# Designing a minibinder for a KfrA domain protein

The target is a KfrA N-terminal DNA-binding domain-containing protein from Betaproteobacteria. Its site is helical, running mainly from Glu60 to Arg81, with an additional patch around Phe16 and Arg20.

Target sequence: MSSTSETAEERFRQAFERLRDGHPRLLPRGTVVSQNNVAREAGADPSALKKSRYPVLVREIQTWVEIHDQLREVKAERQRRRRERETLESKVKRLTMERDSAQSKLENAHRAVLELLQENALLRVQVDELQPPPTPLRR

Starting binder, 92 residues: DKELVVILALKRGGEVKGFFTFSEEGAEFMPADSKKMWKLIAKYKKKGKKVKVYTFDLEDESAVKILKSFVELIKDELSEEELKEFKKLLKQ

Predicted complex (target, then binder):
Amino acid sequence: MSSTSETAEERFRQAFERLRDGHPRLLPRGTVVSQNNVAREAGADPSALKKSRYPVLVREIQTWVEIHDQLREVKAERQRRRRERETLESKVKRLTMERDSAQSKLENAHRAVLELLQENALLRVQVDELQPPPTPLRR
Amino acid sequence: DKELVVILALKRGGEVKGFFTFSEEGAEFMPADSKKMWKLIAKYKKKGKKVKVYTFDLEDESAVKILKSFVELIKDELSEEELKEFKKLLKQ
Repeated sequence: MSSTSETAEERFRQAFERLRDGHPRLLPRGTVVSQNNVAREAGADPSALKKSRYPVLVREIQTWVEIHDQLREVKAERQRRRRERETLESKVKRLTMERDSAQSKLENAHRAVLELLQENALLRVQVDELQPPPTPLRR
Repeated sequence: DKELVVILALKRGGEVKGFFTFSEEGAEFMPADSKKMWKLIAKYKKKGKKVKVYTFDLEDESAVKILKSFVELIKDELSEEELKEFKKLLKQ
């Protein structure tokens, strides 16, 4: 006794399922899931799918769209933060290399100063050895 | 501006039996009760995150179909063990 006829609500539910699964029959593939597009996919005018007439189905569609948008938003924010982190990591690497280079130059300069101080001290001794002693007074 | 965390809570007989968490850290599934779920929600809110919770009645066939459609979108971020736990929960 099974009838092949569908209710209007069942046609809308199946259209919602087809759009959700990415396999629409009437609309192009990739058509966004929305209340209006569910109606269009069912072969009806969007005004036929009203919350006053199909409150449960419309709520289900709106909830699905909301959750889908929320998941997409989370994914988009995740990608943005990963790109931001990569930029920061690149900057940290550059600044670390600059710091290490500056530190090496400072160490080299410090070593050169110490060597020059030692050489200066030696040269002062050599100069003192070449100067004549003070002349004694007679006395 | 605030980081968004989405929780898909799975209920049977009016009780939470597990939930999916989708956040900047990825997707995960935990078989747990509502007490553990609300502790996690409080933790996220304390960190200044926005939390949205959506409840699916596992006894409602339409809700399960909708839930499965979202699980397909995030399954590449879930472990084999987490997927097995989810499927086990559906059979109860």

All structures and outcomes here are computed, and none has been tested experimentally. Each variant mutates the binder and is compared with the reference, the best design so far.

## Alanine in place of Lys52, leucine in place of Tyr54

Binder Lys52 rests against target Gln70, while Tyr54 hydrogen-bonds to target Glu66 and touches Ile67. Do these mutations strengthen predicted binding?

No, it becomes far weaker. No reliable bound arrangement emerges, so contacts cannot explain the loss.

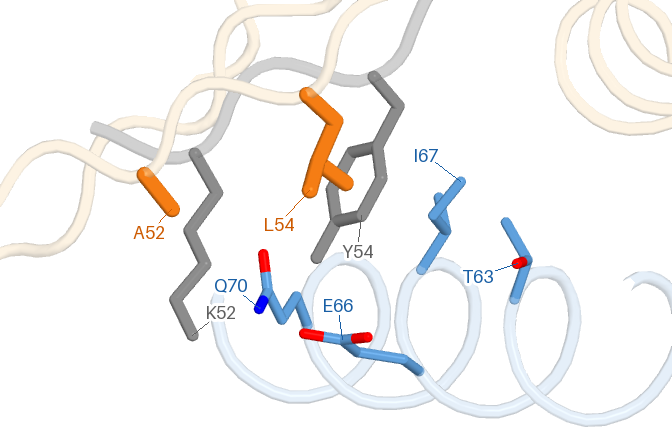
Alanine in place of Lys52 and leucine in place of Tyr54 near target Glu66, Ile67 and Gln70, with old side chains gray, new ones orange and target residues blue. Each close-up shows one of several predicted models, with close polar atoms joined by dashes; only those that persist from model to model count as bonds in the text.

## Tyrosine in place of Phe22, leucine in place of Phe70

Binder Phe22 lies against target Leu71, Val74, Lys75 and Arg78, and Phe70 against target Trp64, Ile67, His68 and Leu71. Variant and reference should bind about equally: true or false?

False; the variant is predicted to bind better and becomes the reference. Tyr22 hydrogen-bonds to target Arg78, and the smaller Leu70 keeps all four neighbors. Either mutation could be responsible.

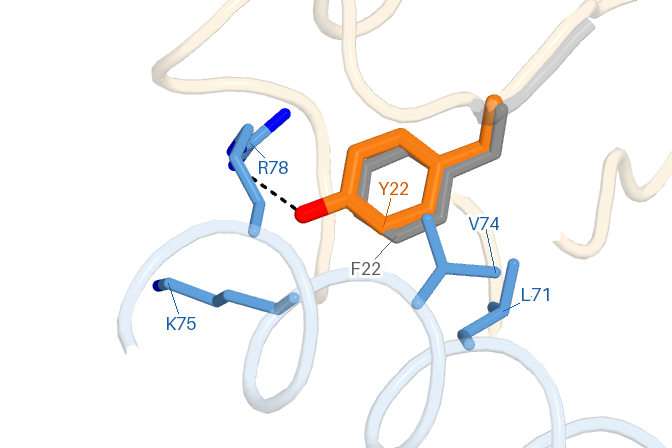
Tyrosine in place of Phe22, with target Leu71, Val74, Lys75 and Arg78.

## Threonine in place of Val6, phenylalanine in place of Tyr22

Binder Val6 touches target Gln70 and Leu71, and Tyr22 bonds to target Arg78. Is this variant a downgrade?

No, it is predicted to be a lateral move. Thr6 hydrogen-bonds to target Gln70, and Phe22 still covers target Leu71 and Val74, suggesting that the ring matters more than its hydroxyl.

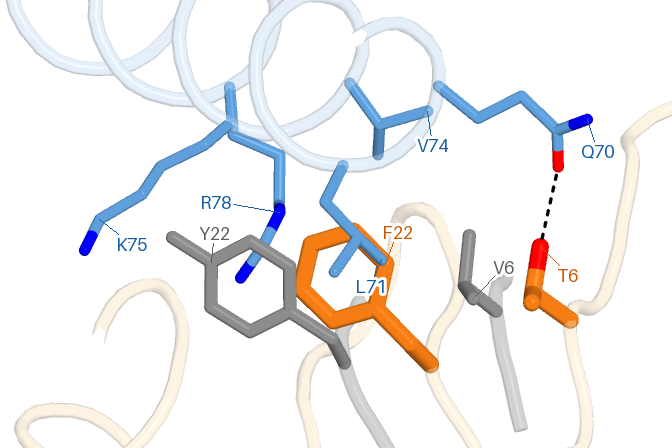
Threonine in place of Val6 and phenylalanine in place of Tyr22, near target Gln70, Leu71 and Arg78.

## Asparagine in place of Leu73, lysine in place of Glu77

Binder Leu73 contacts target His68, and binder Glu77 forms a salt bridge with target Arg78. How would predicted binding shift?

It would likely weaken. Asn73 only grazes the target, and Lys77 brings a positive charge close to target Arg78. Lost packing and repulsion may both contribute.

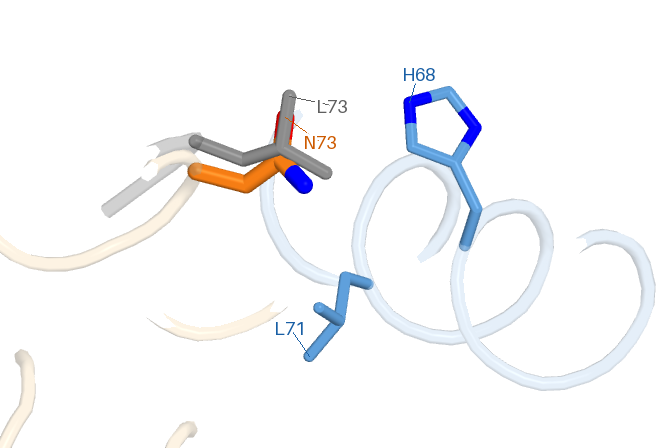
Asparagine in place of Leu73, with target His68 and Leu71.

## Lysine in place of Tyr22, histidine in place of Leu73

Binder Tyr22 spans target Leu71 to Arg78, and Leu73 meets target His68. Is this variant worth making for tighter binding?

No, it is predicted to bind worse. His73 keeps its neighbor, but Lys22 loses target Lys75 and Arg78. A flexible cation probably suits this positive patch less well than a ring.

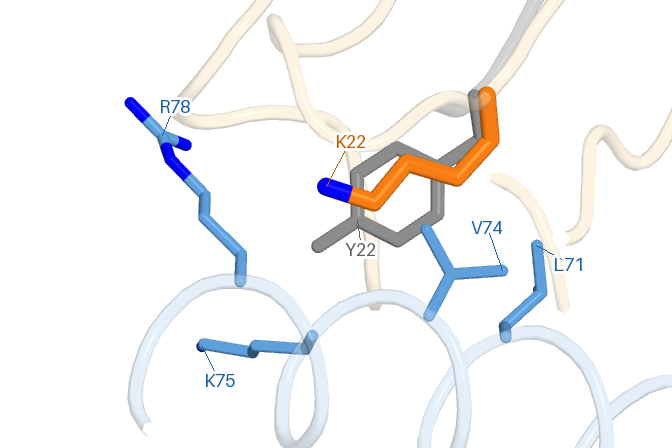
Lysine in place of Tyr22, with target Leu71, Val74, Lys75 and Arg78.

## Glutamate in place of Lys52, glycine in place of Ser62

Binder Lys52 and Ser62 hydrogen-bond to target Gln70 and Glu60, respectively. Does replacing them tighten the modelled hold?

No, it stays roughly where it was. Glu52 still touches target Gln70, and Gly62 has no lasting contact. Neither hydrogen bond appears essential.

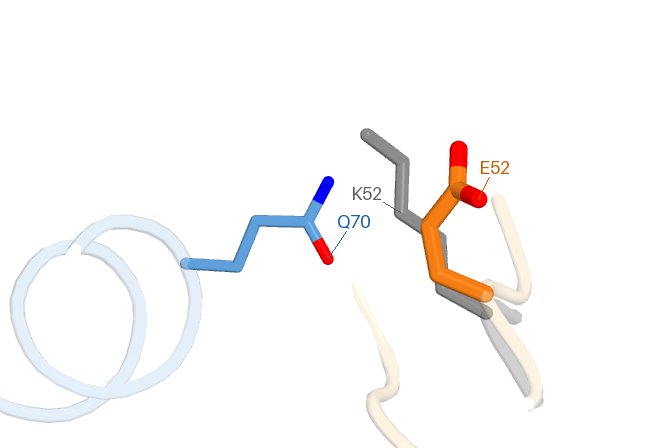
Glutamate in place of Lys52, with target Gln70.

## Leucine in place of Tyr54, alanine in place of Ser62

Binder Tyr54 bonds to target Glu66, and Ser62 to target Glu60. Is it true that this variant should match the reference?

No, predicted binding is far worse. Leu54 sits against target Thr63 and Ile67, leaving Glu66, and Ala62 loses steady contact. Since glycine was tolerated at 62, suspicion falls on Leu54.

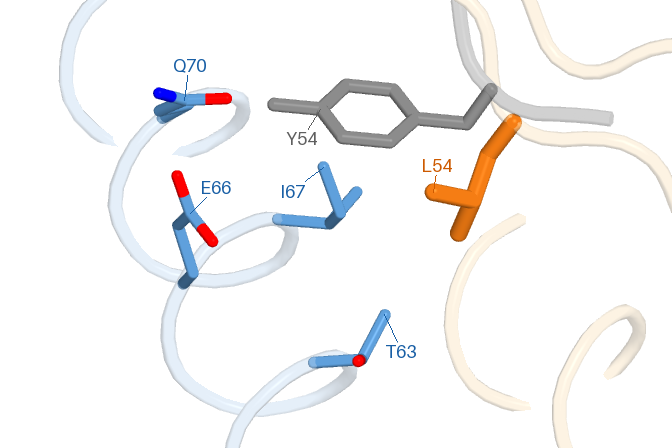
Leucine in place of Tyr54, with target Thr63, Glu66, Ile67 and Gln70.

## Valine in place of Leu4, histidine in place of Lys52

Binder Leu4 touches target Gln70 and Val74, and Lys52 bonds to that same glutamine. Should this count as a step down?

No, the prediction is essentially level. Val4 retains target Val74 and His52 preserves the hydrogen bond, so these similar contacts seem sufficient.

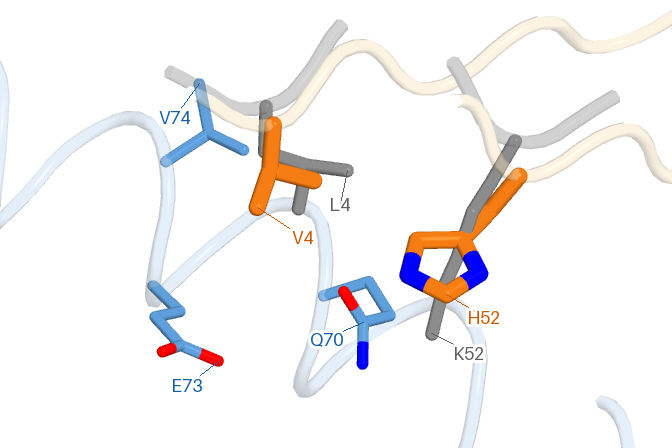
Valine in place of Leu4 and histidine in place of Lys52, with target Gln70, Glu73 and Val74.

## Leucine in place of Glu24, glutamine in place of Leu73

Binder Glu24 forms a salt bridge with target Arg81, and Leu73 leans on target His68. What happens to predicted binding?

It strengthens, and this variant becomes the reference. Leu24 lies against target Glu77, Arg78 and Arg81, whose side chains offer nonpolar stems. Gln73 hydrogen-bonds to target His68 and reaches Leu71. Together they apparently outweigh the lost salt bridge.

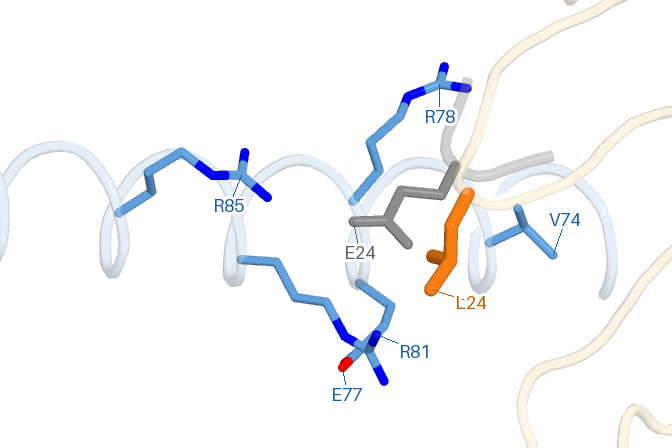
Leucine in place of Glu24, with target Val74, Glu77, Arg78 and Arg81.

## Tryptophan in place of Gly26, alanine in place of Tyr54

Binder Gly26 only brushes target Arg78, while Tyr54 engages target Glu66 and Ile67. Would this variant repay synthesis?

Probably not; predicted binding looks unchanged. Trp26 remains marginal, and Ala54 keeps only target Ile67. Losing the bond to target Glu66 therefore seems insufficient to explain the results with leucine.

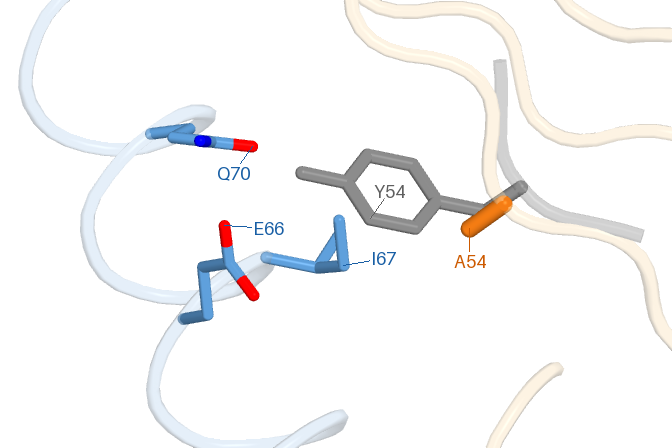
Alanine in place of Tyr54, with target Glu66, Ile67 and Gln70.

## Aspartate in place of Glu25, glutamate in place of Lys65

Binder Glu25 skims target Arg78, and Lys65 forms a salt bridge with target Glu17. Do these mutations improve predicted binding?

No, it holds about steady. Asp25 has no persistent partner, and Glu65 just grazes target Arg20. The lost salt bridge is probably peripheral.

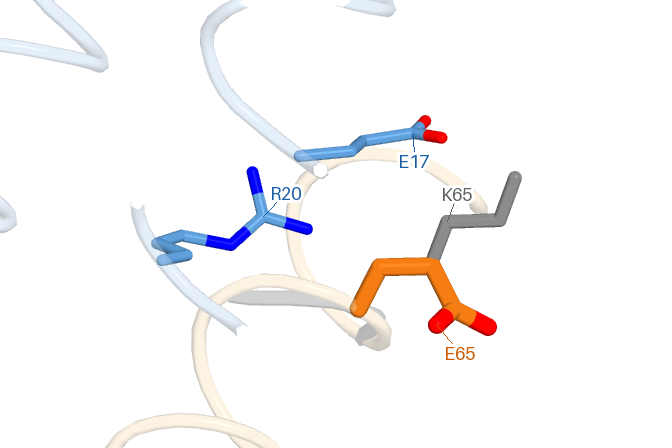
Glutamate in place of Lys65, with target Glu17 and Arg20.

## Phenylalanine in place of Tyr22, isoleucine in place of Leu70

Binder Tyr22 bonds to target Arg78, and Leu70 nestles among target Trp64, Ile67, His68 and Leu71. The two designs should bind similarly: true or false?

True, they are predicted to be about equal. Phe22 keeps the same neighbors without the hydrogen bond. Ile70 retains only target Trp64 and Ile67, perhaps its most important partners.

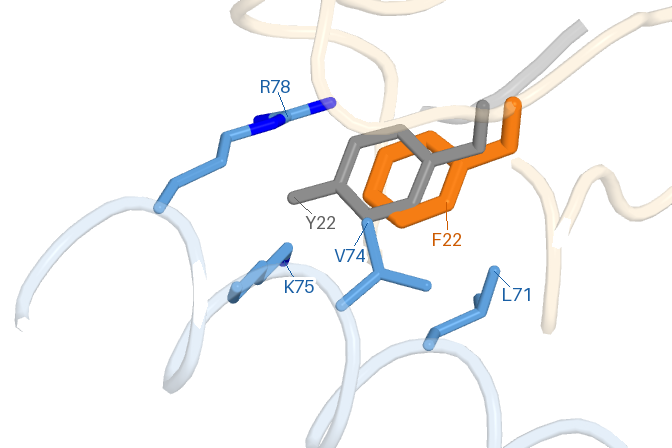
Phenylalanine in place of Tyr22, with target Leu71, Val74, Lys75 and Arg78.

## Phenylalanine in place of Leu8, leucine in place of Tyr54

Binder Leu8 and Tyr54 both touch target Ile67, and the tyrosine also bonds to Glu66. Is the variant a downgrade?

Yes, a large one in the prediction. Phe8 adds target Leu71, but Leu54 keeps only Ile67, and binder Phe56, Ile66 and Leu70 all lose contacts. The shared packing may be disturbed.

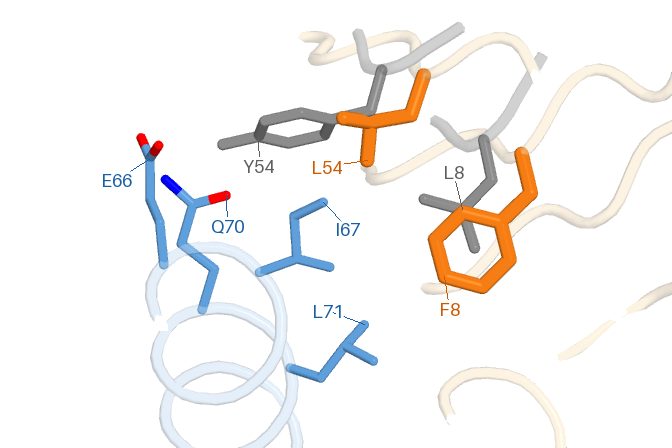
Phenylalanine in place of Leu8 and leucine in place of Tyr54, near target Glu66, Ile67 and Leu71.

## Phenylalanine in place of Leu24, leucine in place of Ile66

Binder Leu24 covers target Glu77, Arg78 and Arg81, and Ile66 meets target Glu60 and Trp64. Which way would predicted binding move?

It would probably not shift. Phe24 adds target Val74, and Leu66 adds target Phe16 and Arg20. Touching more residues need not mean fitting better.

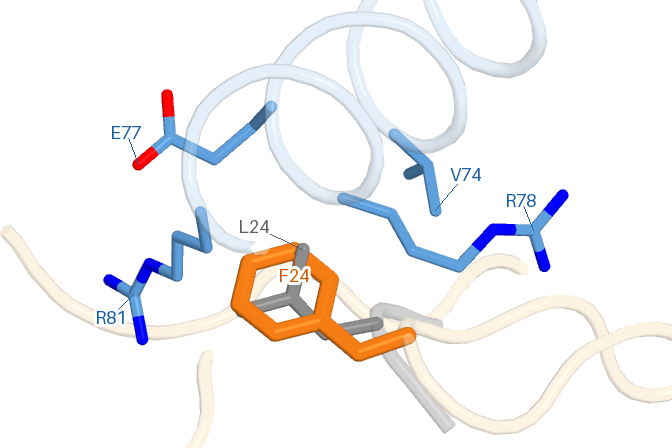
Phenylalanine in place of Leu24, with target Val74, Glu77, Arg78 and Arg81.

## Leucine in place of Tyr54, arginine in place of Lys65

Binder Tyr54 contacts target Glu66 and Ile67, and Lys65 pairs with target Glu17. Is this a promising candidate for tighter binding?

No, it is predicted to bind far worse. Arg65 keeps the salt bridge but approaches the positive target Arg13. Leu54, touching only target Ile67, is the recurring suspect, though contacts do not explain why alanine fares better.

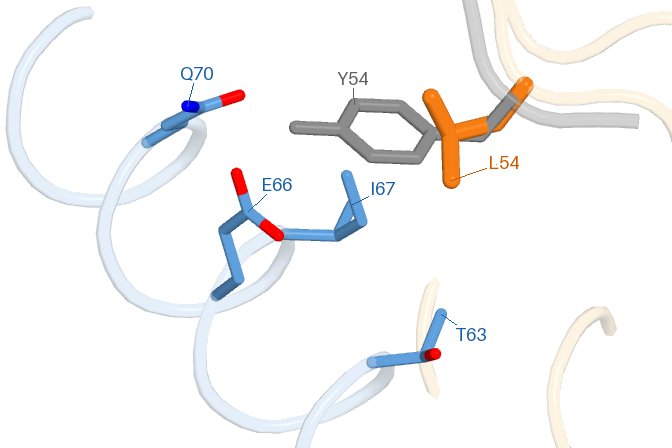
Leucine in place of Tyr54, with target Thr63, Glu66, Ile67 and Gln70.

## Tyrosine in place of Leu4, arginine in place of Leu70

Binder Leu4 rests on target Gln70 and Val74, and Leu70 on the patch around target Trp64 and Ile67. Does the modelled grip strengthen?

No, it gets far weaker, and no dependable complex emerges. Burying arginine's charge in a largely nonpolar patch is a plausible cause, though Tyr4 may contribute.

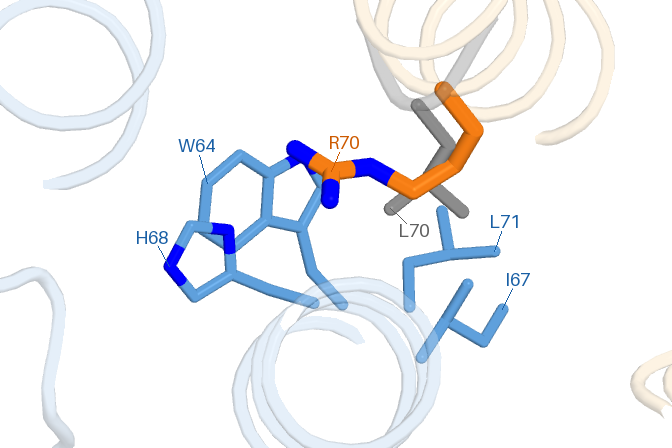
Arginine in place of Leu70, with target Trp64, Ile67, His68 and Leu71.

## Histidine in place of Tyr54, asparagine in place of Ser62

Binder Tyr54 hydrogen-bonds to target Glu66, and Ser62 to target Glu60. Variant and reference should bind about equally: true or false?

False; the variant is predicted to bind better and becomes the reference. His54 keeps contact with target Glu66 and Ile67 and hydrogen-bonds to Gln70, while Asn62 only skims target Arg13 and Glu60. A compact polar ring may suit this mixed surface, although neither mutation is tested alone.

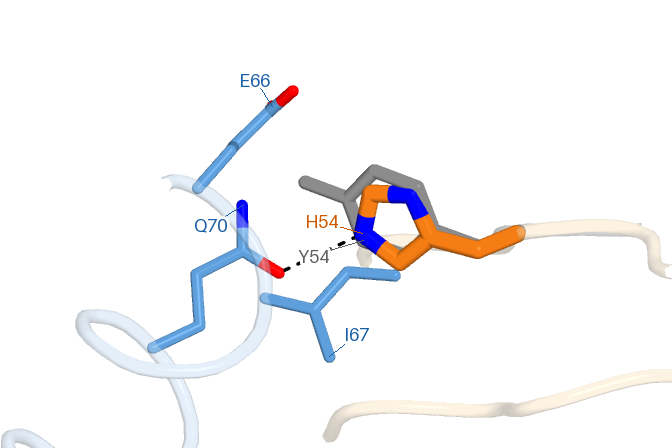
Histidine in place of Tyr54, with target Glu66, Ile67 and Gln70.

## What this target wants from a binder

The best design overall carries Tyr22, Leu24, His54, Asn62, Leu70 and Gln73. It has a confidently modelled interface and is predicted to bind far better than the starting binder.

Final sequence: DKELVVILALKRGGEVKGFFTYSLEGAEFMPADSKKMWKLIAKYKKKGKKVKVHTFDLEDENAVKILKSLVEQIKDELSEEELKEFKKLLKQ

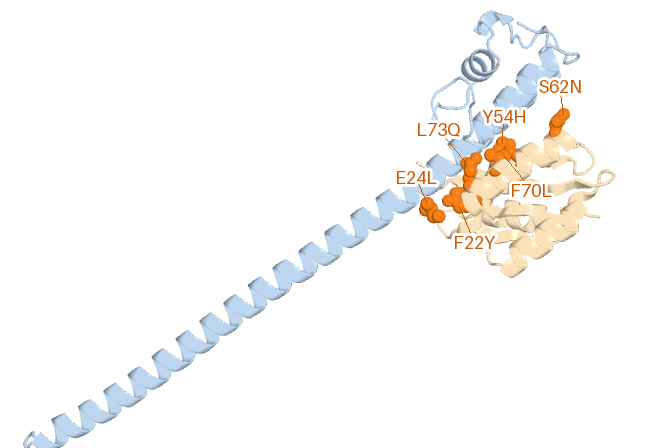
The final complex, with the target pale blue, the binder pale orange and side chains that differ from the start as orange spheres.

The predictions favor nonpolar coverage of target Trp64, Ile67, Leu71 and Val74. On the binder, that means leucine or isoleucine at 70 and an aromatic ring at 22, supported by nonpolar residues at 4, 8, 56 and 66. Leucine or phenylalanine at 24 suits the stems of target Arg78 and Arg81.

At the polar margins, they favor binder His54 beside target Gln70, binder Gln73 beside target His68, and binder Glu77 opposite target Arg78. Binder positions 52, 62 and 65 appear more forgiving.

They disfavor leucine at binder position 54, which accompanies a large predicted loss every time. Arginine at 70 and lysine at 22 or 77 also look best avoided. Since the mutations all come in pairs, each preference remains an inference.